# Side-chain swaps in a minibinder against a lipocalin-like protein

A tryptophan stands out among the strand residues of the binding site on this target, a lipocalin-like domain-containing protein from Flavobacteriaceae. The starting binder has 63 residues and three helices. All structures and outcomes here are computed by a structural model, and none has been verified by measurement.

Target sequence: MKKLLLLLTISLTMSCNDSKYAEAIVGEWECVSWIDTASSKEKCNNNAYFSFKKDMTYTSKVGAQETNGIYKIVDGVLYSTPKDKLEIAVEINTLNADTLSFTMSRSGNEEILTLIKKK

Starting binder: QFTKKQRKIYFKFANRIWDITFRQALDGEASEETDEEYQREREKFERENPEVFREYMRRVRSQ

Predicted starting complex, target first:
């Protein structure tokens, strides 16, 4: 009972959006659009795949590189820490039941990576 | 405890590493050029924001 009350208190001090994002992000996601706004080139040909689990672990595959680690979502930002590597962060642009998108920046150019949830 | 400015600086660095990581994965395996870019960014960040950098590195080690 005390442990449940402590967890509930912690939940009440967190943003409601963070809780919804943490629930919605669980699952498997595949790239459907990766647009470089400077060139209008589509980059999904190399495949980007993410799997987020309820236990706050994730796996990802981008091109031939596979990664696994832990993640958290804070104030609309996805923080992930690949095993034995530095923490990285990306702003969540959209996250709902079927769509996850990230806003990224490369050399002053904005890129939008959009993934769709696998069924 | 970070100030508002320090939190933005922390996010910008972690987001920069995200972009480097995705470039490595998208273009294949990590390269010597990409590792040098990471090292230059890390050295610049450490020099310009030593307290934020120390906290960034502390979080990696405690995970």
């Amino acid at each position: 009972m005390k442990k449940l009350l402590l967890l509930l208190t912690i939940s009440l001090t967190m943003s409601c959006n963070d809780s919804k994002y943490a629930e919605a992000i669980v699952g498997e996601w595949e790239c459907v659009s990766w647009i470089d706004t400077a060139s209008s080139k589509e980059k999904c040909n190399n495949n980007a795949y993410f799997s987020f689990k309820k236990d706050m672990t994730y796996t990802s595959k981008v091109g031939a590189q596979e990664t696994n680690g832990i993640y958290k979502i804070v104030d609309g930002v996805l923080y992930s820490t690949p095993k034995d590597k530095l923490e990285i962060a990306v702003e969540i642009n959209t996250l709902n039941a079927d769509t996850l998108s990230f806003t990224m920046s490369r050399s002053g150019n904005e890129e939008i990576l959009t993934l769709i949830k696998k069924k | 405890q970070f100030t508002k400015k320090q939190r933005k600086i922390y996010f910008k660095f972690a987001n920069r590493i995200w972009d480097i990581t995705f470039r490595q994965a998208l273009d294949g395996e990590a390269s010597e050029e990409t590792d040098e870019e990471y090292q230059r960014e890390r050295e610049k960040f450490e020099r310009e924001n030593p307290e934020v950098f120390r906290e960034y590195m502390r979080r990696v080690r405690s995970q």

Binder helix 1 lies against the target's strands, with W18 among target L78, V90, F102 and M104. Helices 2 and 3 meet the target loop around L86. Each variant is built from and compared with the incumbent, the best design so far.

## 1. A14Y, R23W and Q63Y

Binder A14 rests on target I88 and A89, with a backbone hydrogen bond to A89. Binder R23 lies against the like-charged target R106, and binder Q63 touches target I70 and T81. Carrying all three swaps, the binder is predicted to bind far worse than the incumbent. No reliable pose emerges. Tyrosine may be too bulky for the close approach at position 14, but the swaps cannot be judged separately.

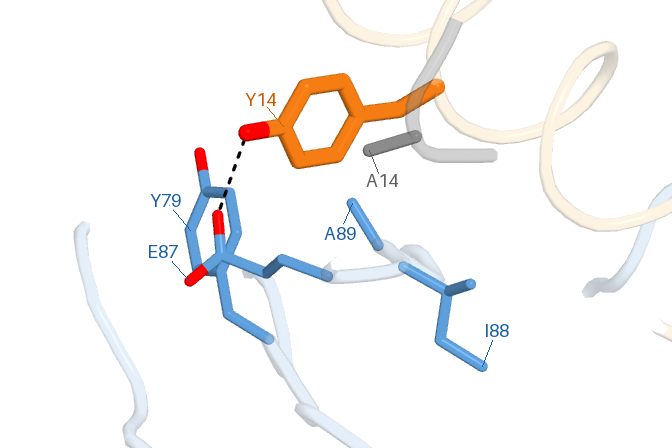
Binder swap A14Y near target Y79, E87, I88 and A89, with the old side chain gray, the new one orange and target residues blue. The close-ups each come from a single predicted structure, whose polar contacts are dashed; the text goes by what most predictions agree on, which may be fewer bonds.

## 2. R23G

This swap removes the binder arginine that presses against target R106. With R23G, the modelled hold on the target is essentially unchanged, and the incumbent stays. The backbone of G23 hydrogen-bonds to R106, and binder D19 bonds to the backbone of target S105, while binder Y10 loses its packing on target Y79. Relief of charge repulsion may be offset by lost packing.

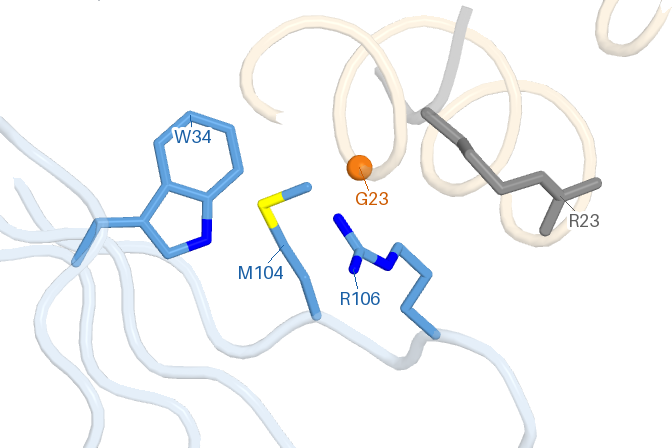
R23G with target W34, M104 and R106.

## 3. T34I

Binder T34, in helix 2, has no persistent contact with the target. Introduced into this binder, T34I is a predicted setback for binding. The isoleucine makes no lasting contact either, so the contacts do not explain the loss.

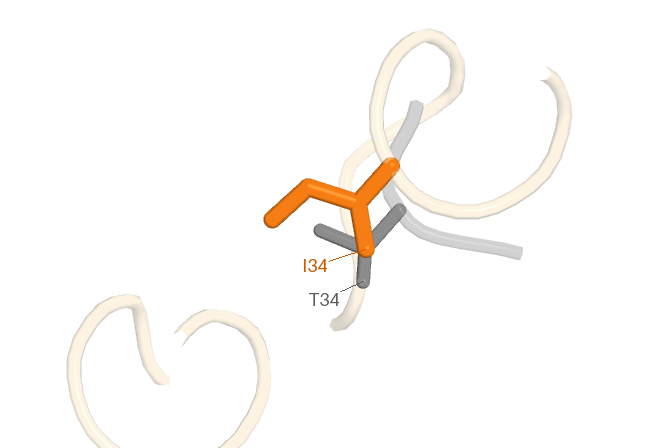
T34I, with no target residue close enough to draw.

## 4. F11L

Binder F11 lies on target V77 and A89. F11L greatly weakens predicted binding, and the model cannot place the variant with confidence. Leucine is also hydrophobic, which suggests that this patch needs the breadth of a flat aromatic ring.

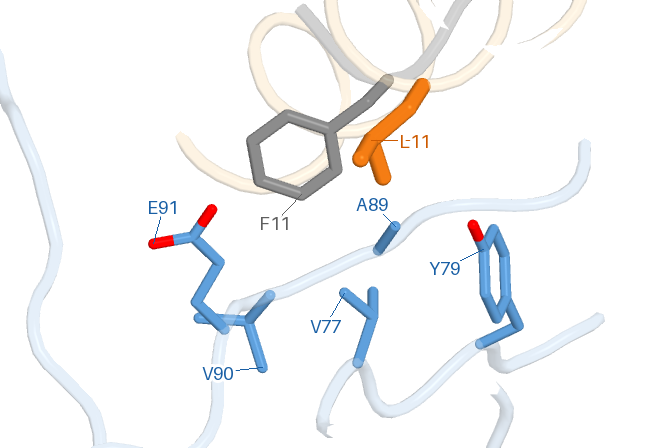
F11L with target V77, Y79, A89, V90 and E91.

## 5. D19E

Binder D19 only grazes target S105 and R106. Taken on its own, D19E appears to disfavor binding in the model. The glutamate does hydrogen-bond to the backbone of S105, but that bond may not repay the cost of ordering a longer, more flexible side chain.

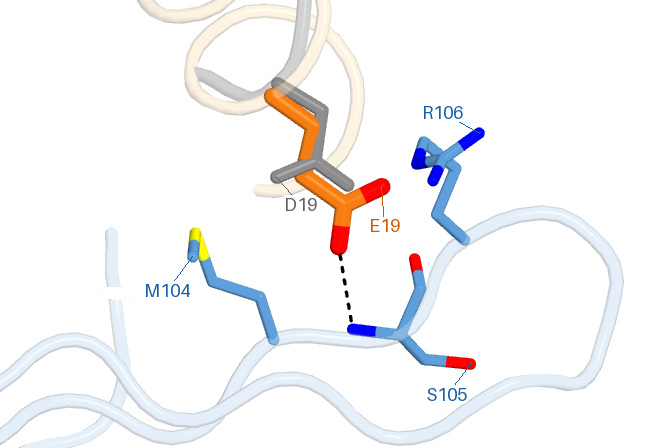
D19E with target M104, S105 and R106.

## 6. A14S, Q24G and V60I

Binder A14 sits against target I88 and A89, binder Q24 brushes target Q65, and binder V60 contacts target L86. Carrying these swaps, the binder is expected to bind much less well, and its pose is uncertain. Serine brings a hydroxyl to a nonpolar contact and glycine can destabilize a helix, but no single cause is isolated.

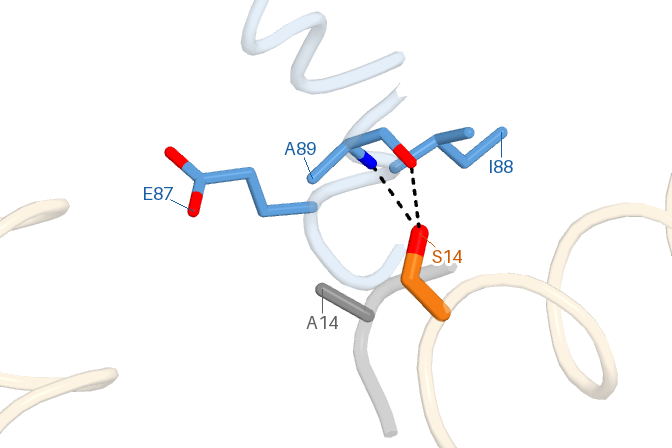
A14S with target E87, I88 and A89.

## 7. D19S, A25V and R59Y

Binder D19 skims target S105 and R106, binder A25 rests on target V62 and Q65, and binder R59 is near the like-charged target K72. With these swaps, the predicted hold loosens sharply. No dependable pose remains to inspect. Branched valine could crowd position 25, although either other swap may contribute.

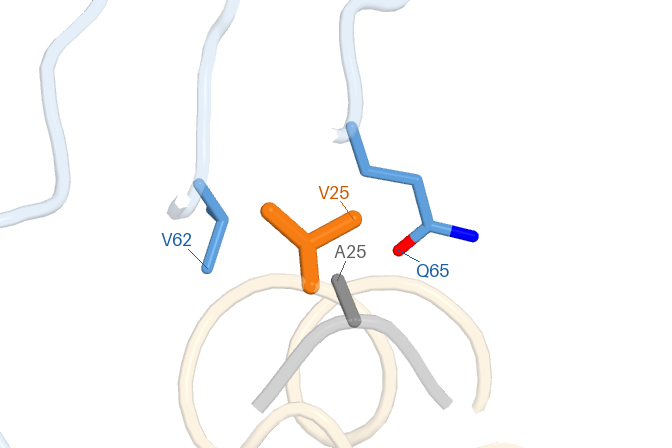
A25V with target V62 and Q65.

## 8. L26P

Binder L26, late in helix 1, touches the site's tryptophan, target W34, and its backbone hydrogen-bonds to target N46. Introduced here, L26P is a neutral change for predicted binding and is not kept. The pose shifts, P26 finds no stable partner, and binder A25 leaves target V62 and Q65. These contacts at the end of the helix therefore seem to contribute little.

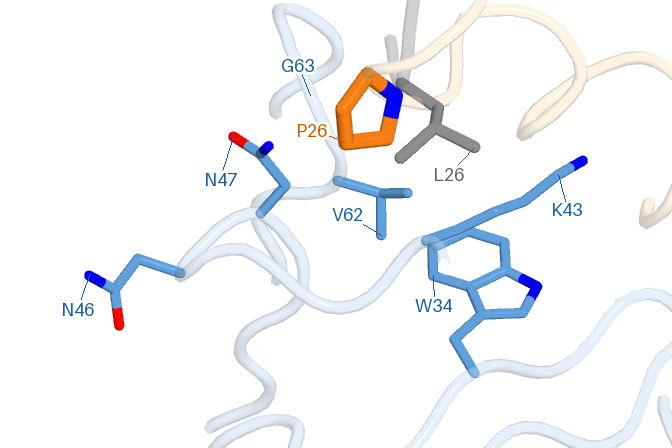
L26P with target W34, K43, N46, N47, V62 and G63.

## 9. F22Y, R23G and S31E

Binder F22 sits among target W34, F50, V62 and L113. Binder R23 abuts target R106, and binder S31 has no regular partner. Together the swaps strengthen predicted binding, and this variant becomes the incumbent.

Y22 lies against target F50, S60, V62 and I88 and hydrogen-bonds to S60. G23 scarcely reaches R106, and E31 makes no sustained contact. Tyrosine plausibly suits a hydrophobic pocket that contains a serine, since it offers both a ring and a hydroxyl. R23G alone was neutral, but the gain cannot be assigned to F22Y without a separate test.

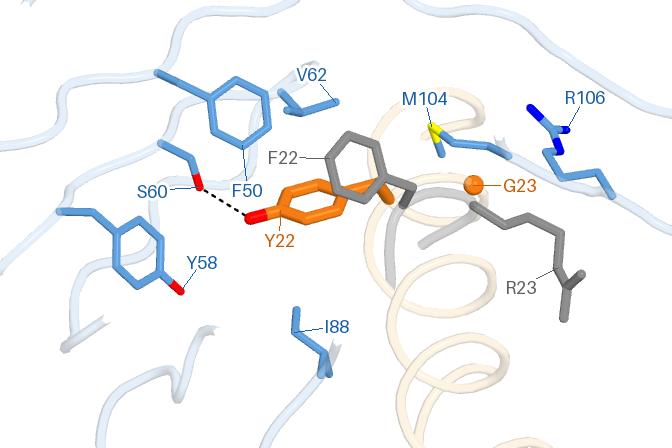
F22Y and R23G with target F50, Y58, S60, V62, I88, M104 and R106.

## 10. A14E, Y22I and L26Q

In the incumbent, A14 meets target I88 and A89, Y22 occupies the pocket at target S60, and L26 touches target W34, K43, N47 and V62. Taken together, these swaps appear to disfavor binding strongly, and the model finds no convincing pose. A charge at the close contact with A89, or loss of the tyrosine ring and hydroxyl, could each be responsible.

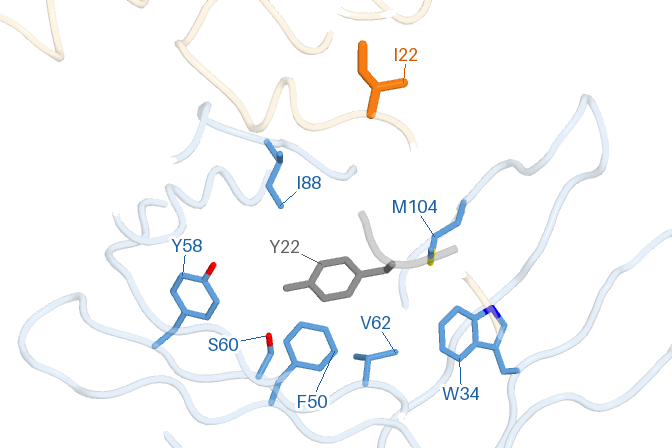
Y22I laid onto the earlier design's pose, with target W34, F50, S60, V62 and I88.

## 11. R42L

Binder R42, in helix 2, makes no consistent contact with the target. Carrying R42L, the binder is predicted to bind far better, and the swap is carried forward. L42 packs against target L86, and binder I17 now reaches that residue too, while binder M57 lets go of it. Replacing a charged side chain with a hydrophobic one probably gives this loop leucine a better nonpolar seat.

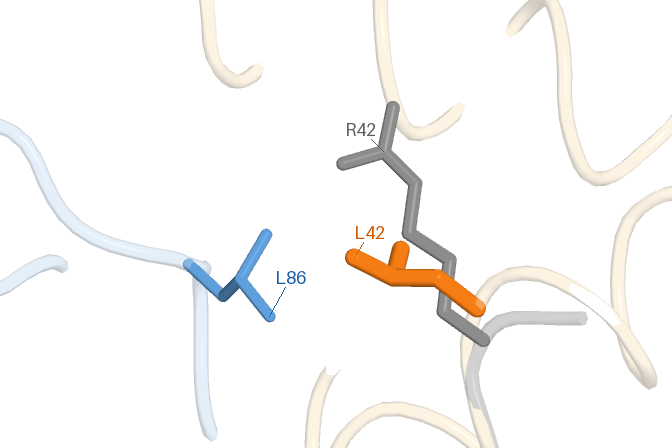
R42L with target L86.

## 12. L26P

The proline swap recurs in the current incumbent, where L26 touches target W34 and K43. With L26P, the computed hold is about the same, and leucine stays. P26 contacts target N47 instead, and the salt bridge from binder D27 to target R106 disappears. The end of helix 1 again seems tolerant of rearrangement.

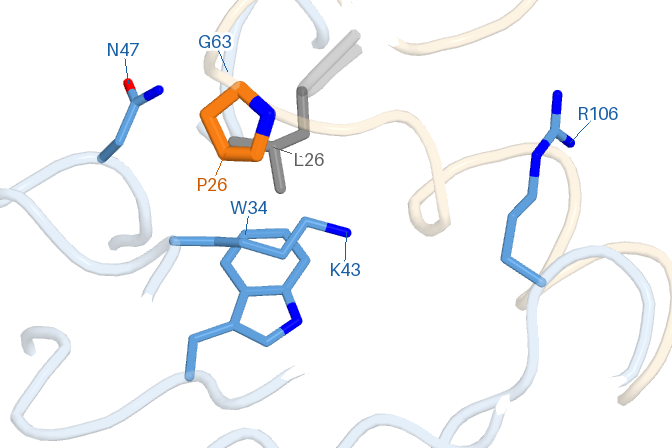
L26P with target W34, K43, N47, G63 and R106.

## 13. A14G, I17F and D19E

Binder A14 contacts target I88 and A89, binder I17 contacts target L86 and I88, and binder D19 touches target S105. Introduced together, the swaps are a large setback for predicted binding. G14 keeps the backbone bond to A89 but loses alanine's packing. F17 keeps the partners of isoleucine, and E19 reaches both S105 and R106. The missing methyl group may matter, but D19E was unfavorable alone and the effect of I17F is unresolved.

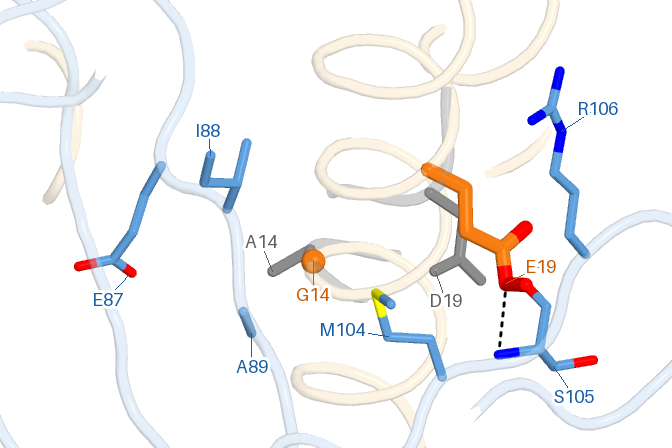
D19E and A14G with target E87, I88, A89, M104, S105 and R106.

## 14. F11K

Binder F11 now covers target V77, A89, V90 and E91. F11K weakens predicted binding. The lysine still touches V77 and forms a salt bridge with E91, but it gives up A89 and V90. As with leucine, loss of the ring is the likely cost, and the charge pair seems to repay only part of it.

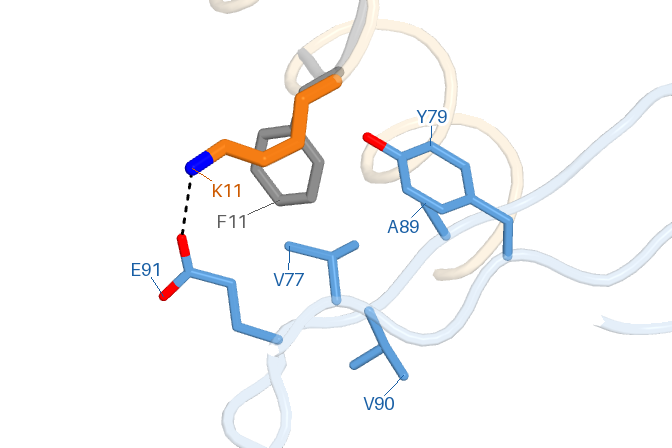
F11K with target V77, Y79, A89, V90 and E91.

## 15. Y38Q

Binder Y38, in helix 2, leans on target L86. Taken on its own, Y38Q appears to favor binding in the model, and the variant becomes the incumbent. Q38 hardly touches L86, and binder I17 loses contact with it. However, binder E31 and D35 gain salt bridges with target K85, and the backbone of binder E29 hydrogen-bonds to target Q65. With L42 already against L86, removing the bulky ring may let the acidic side of helix 2 approach K85.

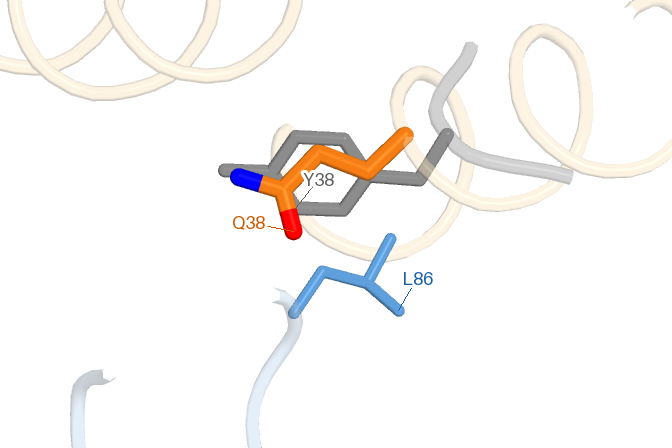
Y38Q with target L86.

## 16. A14N

Binder A14 still rests on target I88 and A89 and shares a backbone hydrogen bond with A89. Carrying A14N, the binder is predicted to bind far worse. Asparagine keeps those contacts and adds target E87, so the loss is not one of missing partners. Its larger, polar side chain probably fits poorly where the backbones meet. Every replacement of A14 came with a large loss, consistent with a spot suited to a methyl group, though only this one was tested alone.

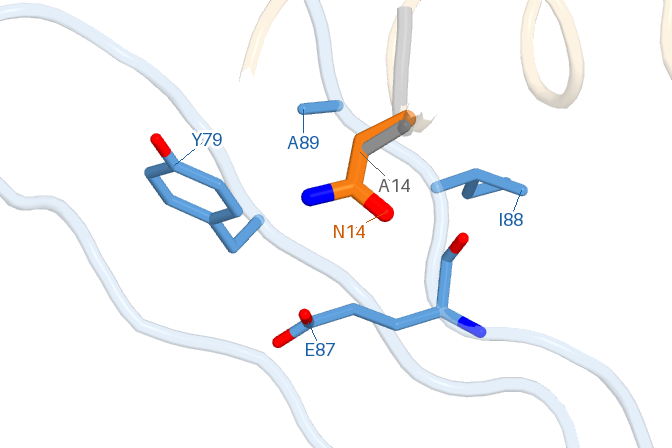
A14N with target Y79, E87, I88 and A89.

## The final design

The best design is variant 15, which carries F22Y, R23G, S31E, Y38Q and R42L. It is predicted to bind far better than the starting binder, and its interface is modelled with confidence.

Final binder: QFTKKQRKIYFKFANRIWDITYGQALDGEAEEETDEEQQRELEKFERENPEVFREYMRRVRSQ

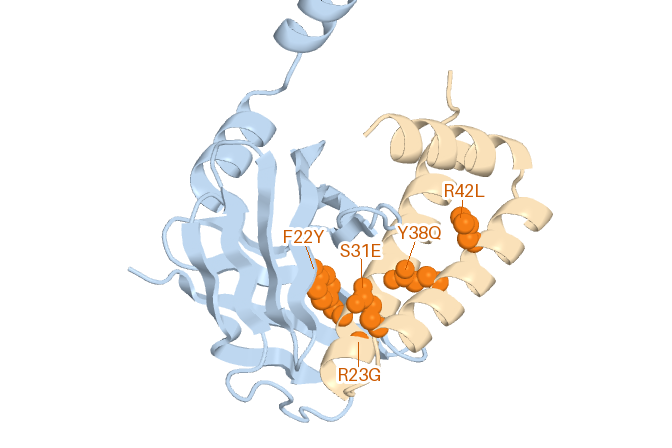
The final complex, with the target pale blue, the binder pale orange and side chains that differ from the start shown as orange spheres.

## What the target wants from a binder

The predictions favor a helix laid closely along target I88, A89 and V90, with an aromatic ring at binder position 11 and alanine at 14. Binder W18 occupies the hydrophobic center near target F102 and M104, though it was never varied. Tyrosine at 22 offers a ring to target F50 and a hydroxyl to S60, with the caveat that its benefit was seen only in combination.

At the target loop, the predictions favor leucine at binder position 42 against L86. In that setting they prefer glutamine to tyrosine at 38, with binder E31 and D35 paired to target K85.

Binder positions 23 and 26 tolerate glycine and proline, respectively. The swaps to avoid are loss of the ring at 11, larger or polar side chains at 14, glutamate at 19 and isoleucine at 34. An added hydrogen bond or salt bridge does not by itself improve predicted binding.